Side-chain swaps in a nanobody against HlyU

The target is the transcriptional activator HlyU from Pseudomonadota: MTFDSVVPFREGKYLVSPLVRRTDAGCFAASVSIRSGQGSGTHDRVYRFEPRFSTPEGAQRFAAEQGRQWLLQRLAA

The starting nanobody, numbered sequentially along its chain: QLQLVESGGGLVQAGGSMRLSCAASRNIIDYLVGWHRQAPGKQRELVAKITSSATYYADSVKGRFTISRDNTKNTVYLQMNSLKVEDTAVYYCAALDLNTEKKYWGQGTQVTVSS

Modelled complex:
Amino acid sequence: MTFDSVVPFREGKYLVSPLVRRTDAGCFAASVSIRSGQGSGTHDRVYRFEPRFSTPEGAQRFAAEQGRQWLLQRLAA
Amino acid sequence: QLQLVESGGGLVQAGGSMRLSCAASRNIIDYLVGWHRQAPGKQRELVAKITSSATYYADSVKGRFTISRDNTKNTVYLQMNSLKVEDTAVYYCAALDLNTEKKYWGQGTQVTVSS
Repeated sequence: MTFDSVVPFREGKYLVSPLVRRTDAGCFAASVSIRSGQGSGTHDRVYRFEPRFSTPEGAQRFAAEQGRQWLLQRLAA
Repeated sequence: QLQLVESGGGLVQAGGSMRLSCAASRNIIDYLVGWHRQAPGKQRELVAKITSSATYYADSVKGRFTISRDNTKNTVYLQMNSLKVEDTAVYYCAALDLNTEKKYWGQGTQVTVSS
């Protein structure tokens, strides 16, 4: 599996890493890694998405947006 | 310790506009800040919330209310347009520390919408 983590961003203790992979068909697939905590006590979640993209930038943007929505939906103020 | 002070509430006619402010005692960059409201006899409900990167609105206010923040003033705003009598409530500012998940509440500000 060959993923490029391009522009991770942090919201408090959460690190959101958009992941992009080139598929066998020459398109791009999007995933997002969400890591919470630090060191060996962290949780790391990876979500893989079914849409395919013609550019890596499109896949990255989609993955980043999914990560932001995950944070807003999970956390309540 | 984070302290939150709401202001801007009062009486307004239906169809009118009002802007609420939530002033924080320190930097709010790593906080999720939300507005909640509680009408008499009802449970408190989420209205809107904002982080450094994203916003969320309850369906009942979408398109009418706008949440925003000014980090230089440590303040979050709720712009309320096209107000309805049903928007009458005490509005509370709440903040969640995204590092510790500790939650803080303001004392609330009354909004009354008259027909």

All structures, gains, losses and ties described here are computed rather than measured.

Round 1 makes the swap K102P in the nanobody's CDR3, and predicted binding goes down. Neither design settles into a reliable pose, so there are no contacts to explain the drop. Proline restricts the backbone and may suit this loop poorly. The starting design remains the parent, the best so far and the base for the next swap.

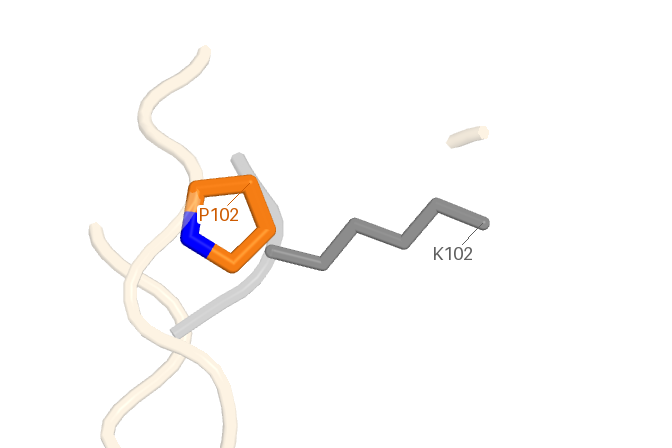
K102P, with the old side chain gray and the new one orange; target residues, blue in the close-ups, are too distant to be drawn here. Here and below, any dashes link polar atoms that lie close in one sampled model; the discussion ignores those that don't recur across predictions.

Round 2 tests S52R with A54F in CDR2, and the variant is predicted to bind about as strongly as the parent. A long cation and an aromatic ring replace small side chains, yet the nanobody's placement stays uncertain. Neither swap is kept.

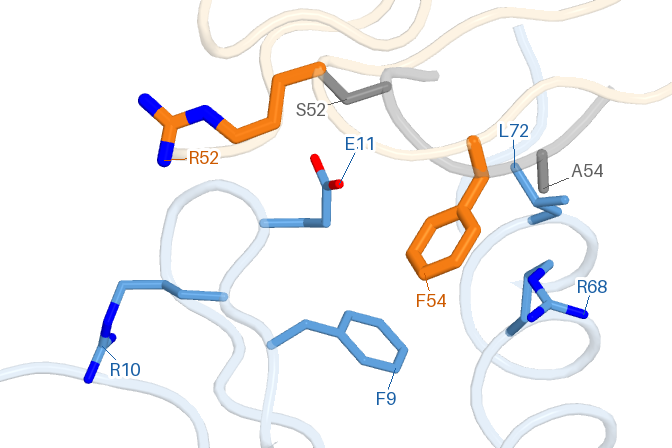
A54F and S52R, with target Phe9, Arg10, Glu11, Arg68 and Leu72.

In round 3, with A54Y in CDR2 and N99Q in CDR3, interaction with the target is expected to be disfavoured. One swap adds a ring and the other lengthens an amide side chain. Without a trustworthy pose before or after, the loss has no structural explanation, and both are dropped.

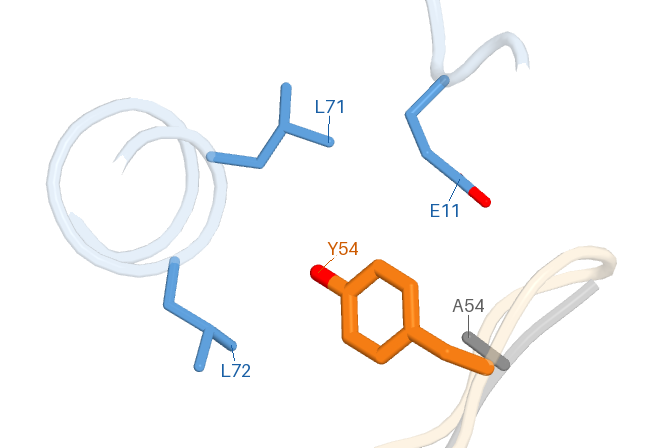
A54Y, with the old binder laid onto the new pose, beside target Glu11, Leu71 and Leu72.

Round 4 pairs S52T with A54L, and the modelled variant associates less readily than the parent. These branched CDR2 side chains offer more nonpolar surface, but the docking is still unresolved and neither can be singled out. The parent stays.

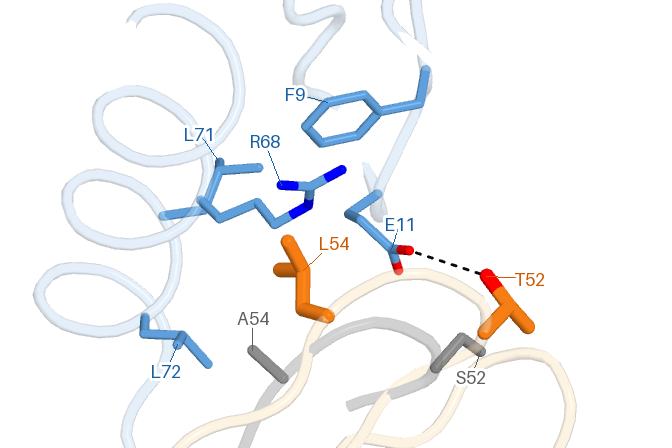
A54L and S52T, with target Phe9, Glu11, Arg68, Leu71 and Leu72.

Round 5 brings S52G and S53Y into CDR2, and the upshot is essentially unchanged predicted binding. There is now, however, a pose clear enough to read. The backbone of Gly52 hydrogen-bonds to target Glu11. Tyr53 lies against target Phe9, Glu11 and Arg68, bonding through its hydroxyl to the backbone of target Arg10 and through its own backbone to Arg68. Plausible contacts alone need not make a better design, and the swaps are set aside.

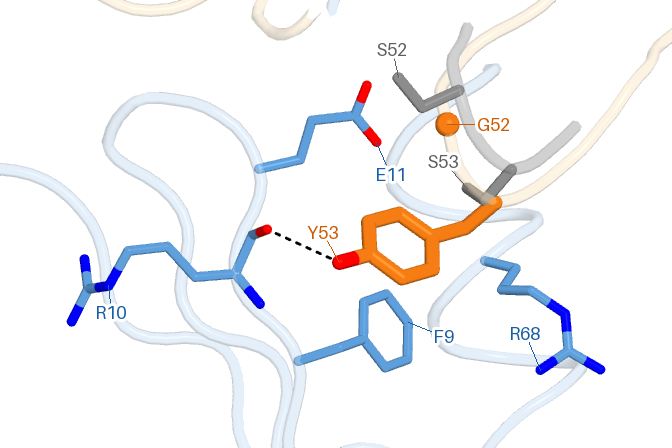
S53Y and S52G, with target Phe9, Arg10, Glu11 and Arg68.

Round 6 combines T51S in CDR2 with K103Q in CDR3, and computed affinity is higher than the parent's. An uncertain placement gives way to a defined one, in which Ser51 only grazes target Glu11 and Leu72, while Gln103 rests on target Leu75 and hydrogen-bonds to the backbone of Ala76. A neutral amide may suit this stretch, just past target Arg74, better than a positive lysine, though the loss of threonine's methyl could also matter. Both swaps pass into the new parent.

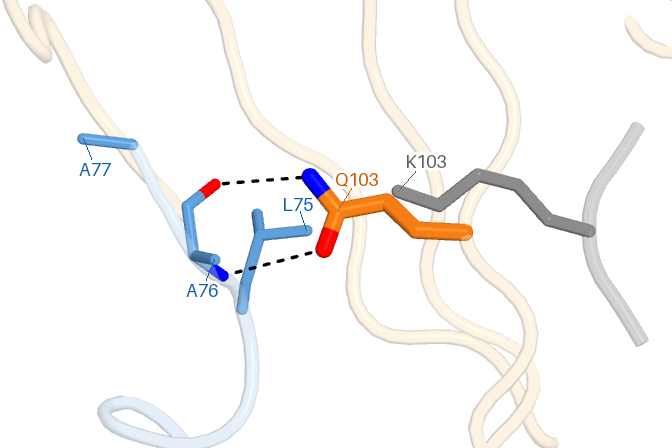
K103Q, with target Leu75, Ala76 and Ala77.

Round 7 makes S52M in CDR2 and L98V in CDR3, and predicted binding falls steeply. In the parent, Ser52 just brushes target Glu11, while Leu98 sits against target Glu11 and Tyr14. The variant has no dependable pose. Valine may be too short to preserve the leucine's packing, or methionine may be a poor neighbour for the acidic Glu11. Neither is retained.

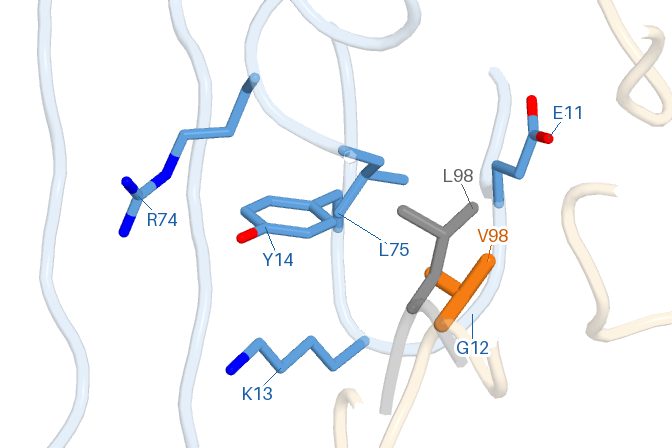
L98V, with target Glu11, Gly12, Lys13, Tyr14, Arg74 and Leu75.

Round 8 assesses A54G in CDR2 with E101D in CDR3, and the variant is modelled as binding about as strongly as the parent. Ala54 packs against target Arg68 and Leu72, whereas glycine hardly reaches Arg68. Asp101 keeps the glutamate's salt bridge to target Lys13 and hydrogen bond to Tyr14, but gives up its packing on Lys13. Elsewhere, the backbones of binder Ser52 and Leu98 gain hydrogen bonds to target Glu11 and the Lys13 backbone respectively, and binder Ser53 meets target Phe9. Binder Lys49 loses its bond to the target's Leu75 backbone. Gains and losses seem to cancel, and the parent stands.

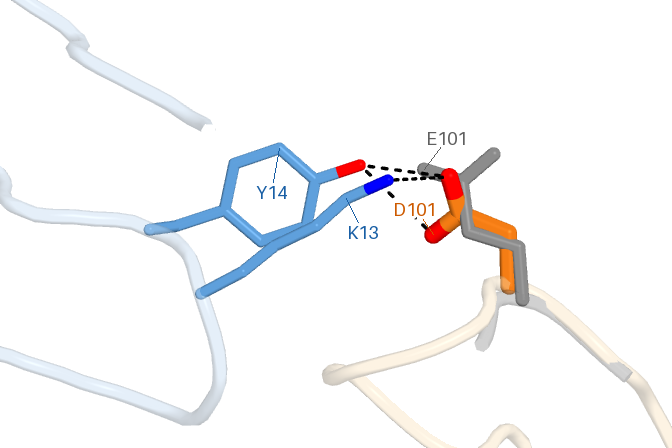
E101D, with target Lys13 and Tyr14.

Under the round 9 swaps, S53T in CDR2 and Q103K in CDR3, the interaction is predicted to be disfavoured. The parent's Ser53 hydrogen-bonds to target Glu11 through both backbone and side chain and leans on Arg68, while its Gln103 holds target Leu75 and Ala76. With an extra methyl at 53 and lysine back at 103, the pose becomes uncertain. This fits a preference for glutamine, but crowding at 53 could equally explain it. Both are discarded.

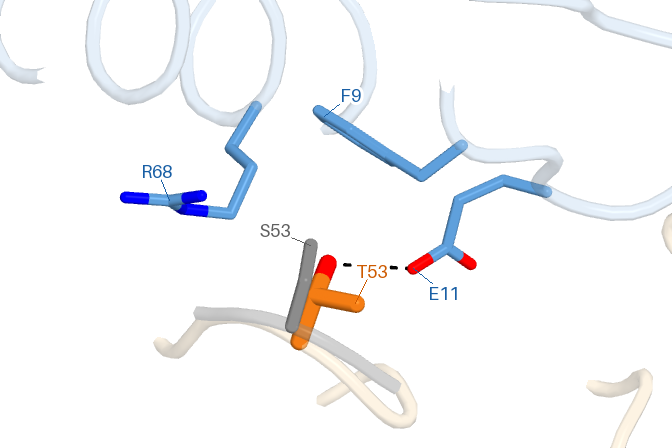
S53T, with target Phe9, Glu11 and Arg68.

Round 10 makes L32V alone, in CDR1, and the result is greatly improved predicted binding. Leu32 touches target Leu72, Arg74 and Leu75, around the end of a helix. Val32 keeps the leucines and lets go of the arginine, and binder Gln103 gains packing against target Ala76. The likely reading is that a shorter hydrophobic side chain lets the surfaces seat better while still covering the leucine patch. Val32 is carried forward.

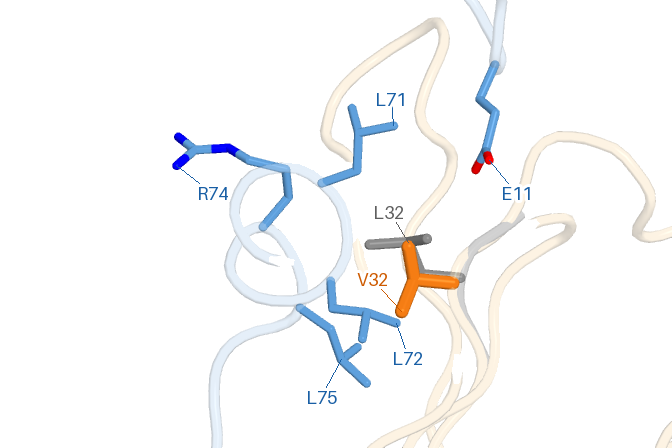
L32V, with target Glu11, Leu71, Leu72, Arg74 and Leu75.

Round 11 introduces G34L in CDR1 and Q103R in CDR3, and computed affinity is far lower than the parent's. Gly34 lies just within reach of target Leu75, and Gln103 packs on that leucine and on Ala76, whose backbone it bonds. The variant can no longer be placed reliably. There may be no room for leucine at 34, and arginine brings bulk and positive charge where an amide fits. Either could be responsible, and neither is kept.

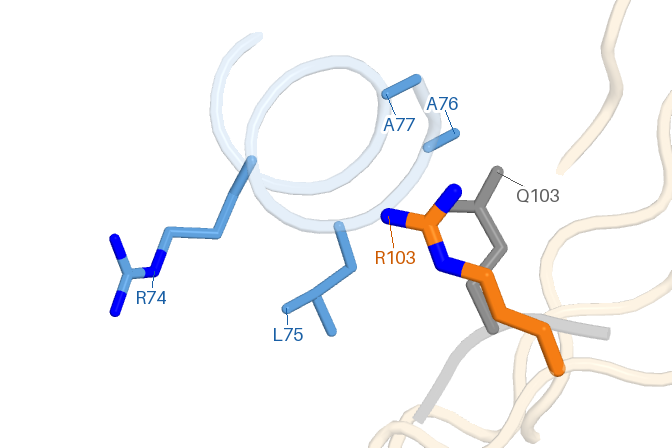
Q103R, with target Arg74, Leu75, Ala76 and Ala77.

Round 12 makes V32I and Q103K, and predicted binding moves downward. Ile32 keeps target Leu72 and Leu75 but also reaches Arg74, as leucine does. Lys103 retains the contact with target Leu75 and the bond to the Ala76 backbone, yet no longer packs on Ala76. Target Ala77 loses binder Trp105 and meets binder Leu46 instead. This resembles round 10 in reverse and suggests that size at 32 matters, although the lysine may share the blame. The parent is unchanged.

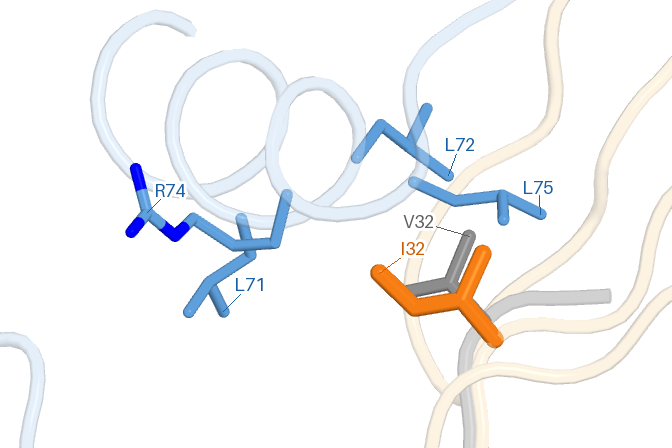
V32I, with target Leu71, Leu72, Arg74 and Leu75.

Round 13 tests K102E in CDR3, and the variant is expected to bind about as strongly as the parent. Neither side chain makes a lasting contact with the target, which probably explains why reversing the charge matters so little. It also suggests that proline's cost in round 1 comes from the backbone rather than the lost charge. The swap is not adopted.

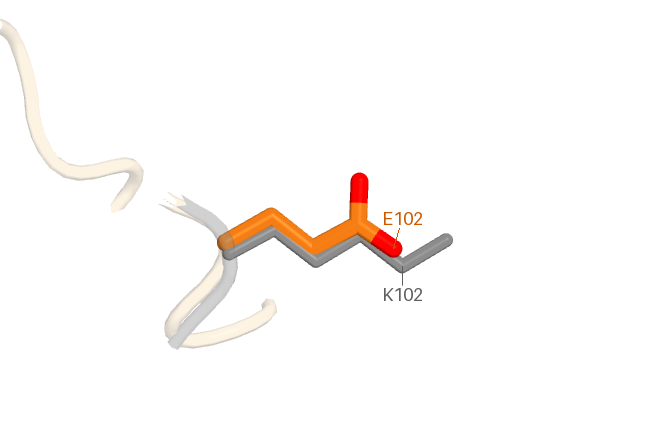
K102E, with no target residue near enough to be drawn.

Round 14 joins S52R in CDR2 to E101D in CDR3, and the variant is predicted to associate more readily than the parent. Arg52 packs against target Glu11, which serine only skims, though it forms no salt bridge. In this parent, Glu101 packs on target Lys13 and hydrogen-bonds to Tyr14. Asp101 keeps that bond and forms salt bridges with target Lys13 and Arg74, while binder His36 gains contact with target Leu75. The shorter acid seems well placed between the basic side chains. Still, each swap has appeared in a neutral pair on an earlier parent, so neither earns sole credit. Both are carried forward.

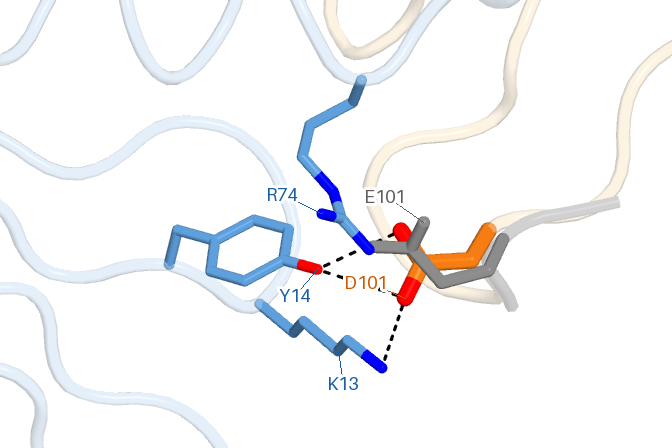
E101D, with target Lys13, Tyr14 and Arg74.

Round 15 puts D101F and Q103M into CDR3, and the bottom line is much poorer predicted binding. No credible pose remains. Phenylalanine cannot reproduce the aspartate's salt bridges to target Lys13 and Arg74 or its hydrogen bond to Tyr14, and methionine lacks the amide that bonds to the target's Ala76 backbone. Hydrophobic bulk appears to be no substitute for these polar anchors, at least when both go together. The parent stays.

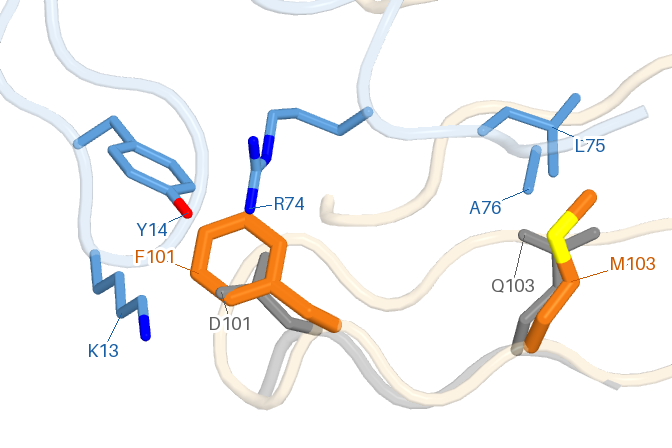
D101F and Q103M, with the variant laid onto the earlier design's pose, beside target Lys13, Tyr14, Arg74, Leu75 and Ala76.

Round 16 makes A54Y alone, in CDR2, and modelled affinity is far lower than the parent's. Tyr54 retains alanine's packing on target Arg68 and Leu72 and adds packing and a hydrogen bond with target Glu65. Binder Ser51 also gains a bond to target Glu11. These contacts do not explain the loss. Perhaps the ring strains the fit against the helix, which would agree with no larger residue at 54 appearing in an improved variant. Alanine stays.

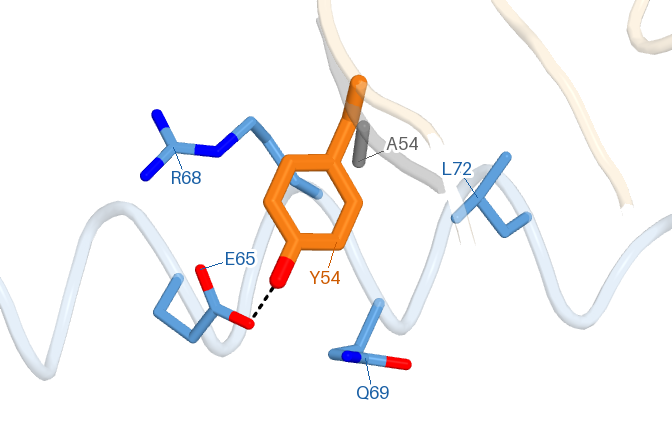
A54Y, with target Glu65, Arg68, Gln69 and Leu72.

In round 17, with S51Y and T55Q in CDR2, interaction is expected to be strongly disfavoured. Where serine makes only glancing contact, Tyr51 presses on target Glu11, Leu71 and Leu72 and hydrogen-bonds to Glu11. Gln55, like threonine, scarcely meets target Gln69 and Leu72. Binder Arg52 trades its packing on Glu11 for a salt bridge, but binder Asp30 loses its packing and backbone bond with target Gly12 and ends up near the like-charged Glu11. The tyrosine plausibly disturbs the fit around this target loop, although it is not tested alone. Both swaps are dropped.

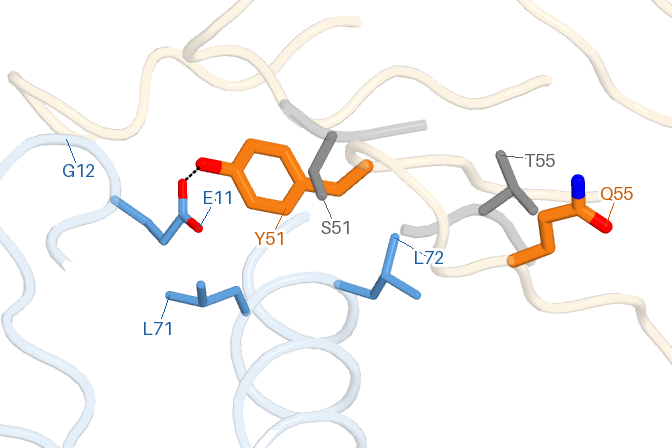
S51Y and T55Q, with target Glu11, Gly12, Leu71 and Leu72.

The best design overall comes from round 14 and carries L32V, T51S, S52R, E101D and K103Q. Its interface is modelled with confidence, and it is predicted to bind far better than the start.

Its sequence is: QLQLVESGGGLVQAGGSMRLSCAASRNIIDYVVGWHRQAPGKQRELVAKISRSATYYADSVKGRFTISRDNTKNTVYLQMNSLKVEDTAVYYCAALDLNTDKQYWGQGTQVTVSS

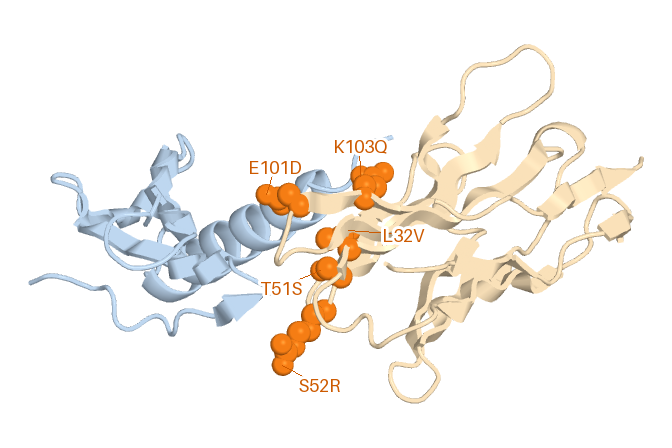
The whole final complex, with the target pale blue, the binder pale orange and the side chains that differ from the start as orange spheres.

The predictions favour a binder that covers the target's helix end and tail with compact side chains. Valine at binder position 32, over target Leu72 and Leu75, has the clearest support, since its gain comes from a single swap. Around it, binder Ala54 meets target Arg68 and Leu72, binder Leu96 meets target Arg74 and Leu75, and framework His36 and Trp105 cover target Ala77. Exposed target backbone is met by hydrogen-bond donors: binder Lys49 for Leu72 and Leu75, and binder Gln103 for Ala76.

Along target Glu11 to Tyr14, the favoured chemistry is more polar. An acid at binder position 101, aspartate in the best design, links target Lys13, Tyr14 and Arg74, while binder Arg52 and Ser53 engage target Glu11. Binder Asp30, Leu98 and Asn99 bond to the target backbone at Gly12 and Lys13, with the leucine also packing on Tyr14.

The predictions argue directly against tyrosine at binder position 54 and, in the starting design, proline at 102, where either charge is tolerated. Less certainly, because the swaps come in pairs, they discourage added bulk at 32, 34 and 51, a shorter side chain at 98, a cation at 103, and hydrophobic replacements at 101 and 103. On this surface they favour a close fit and well-placed polar groups over extra contacts made by larger side chains.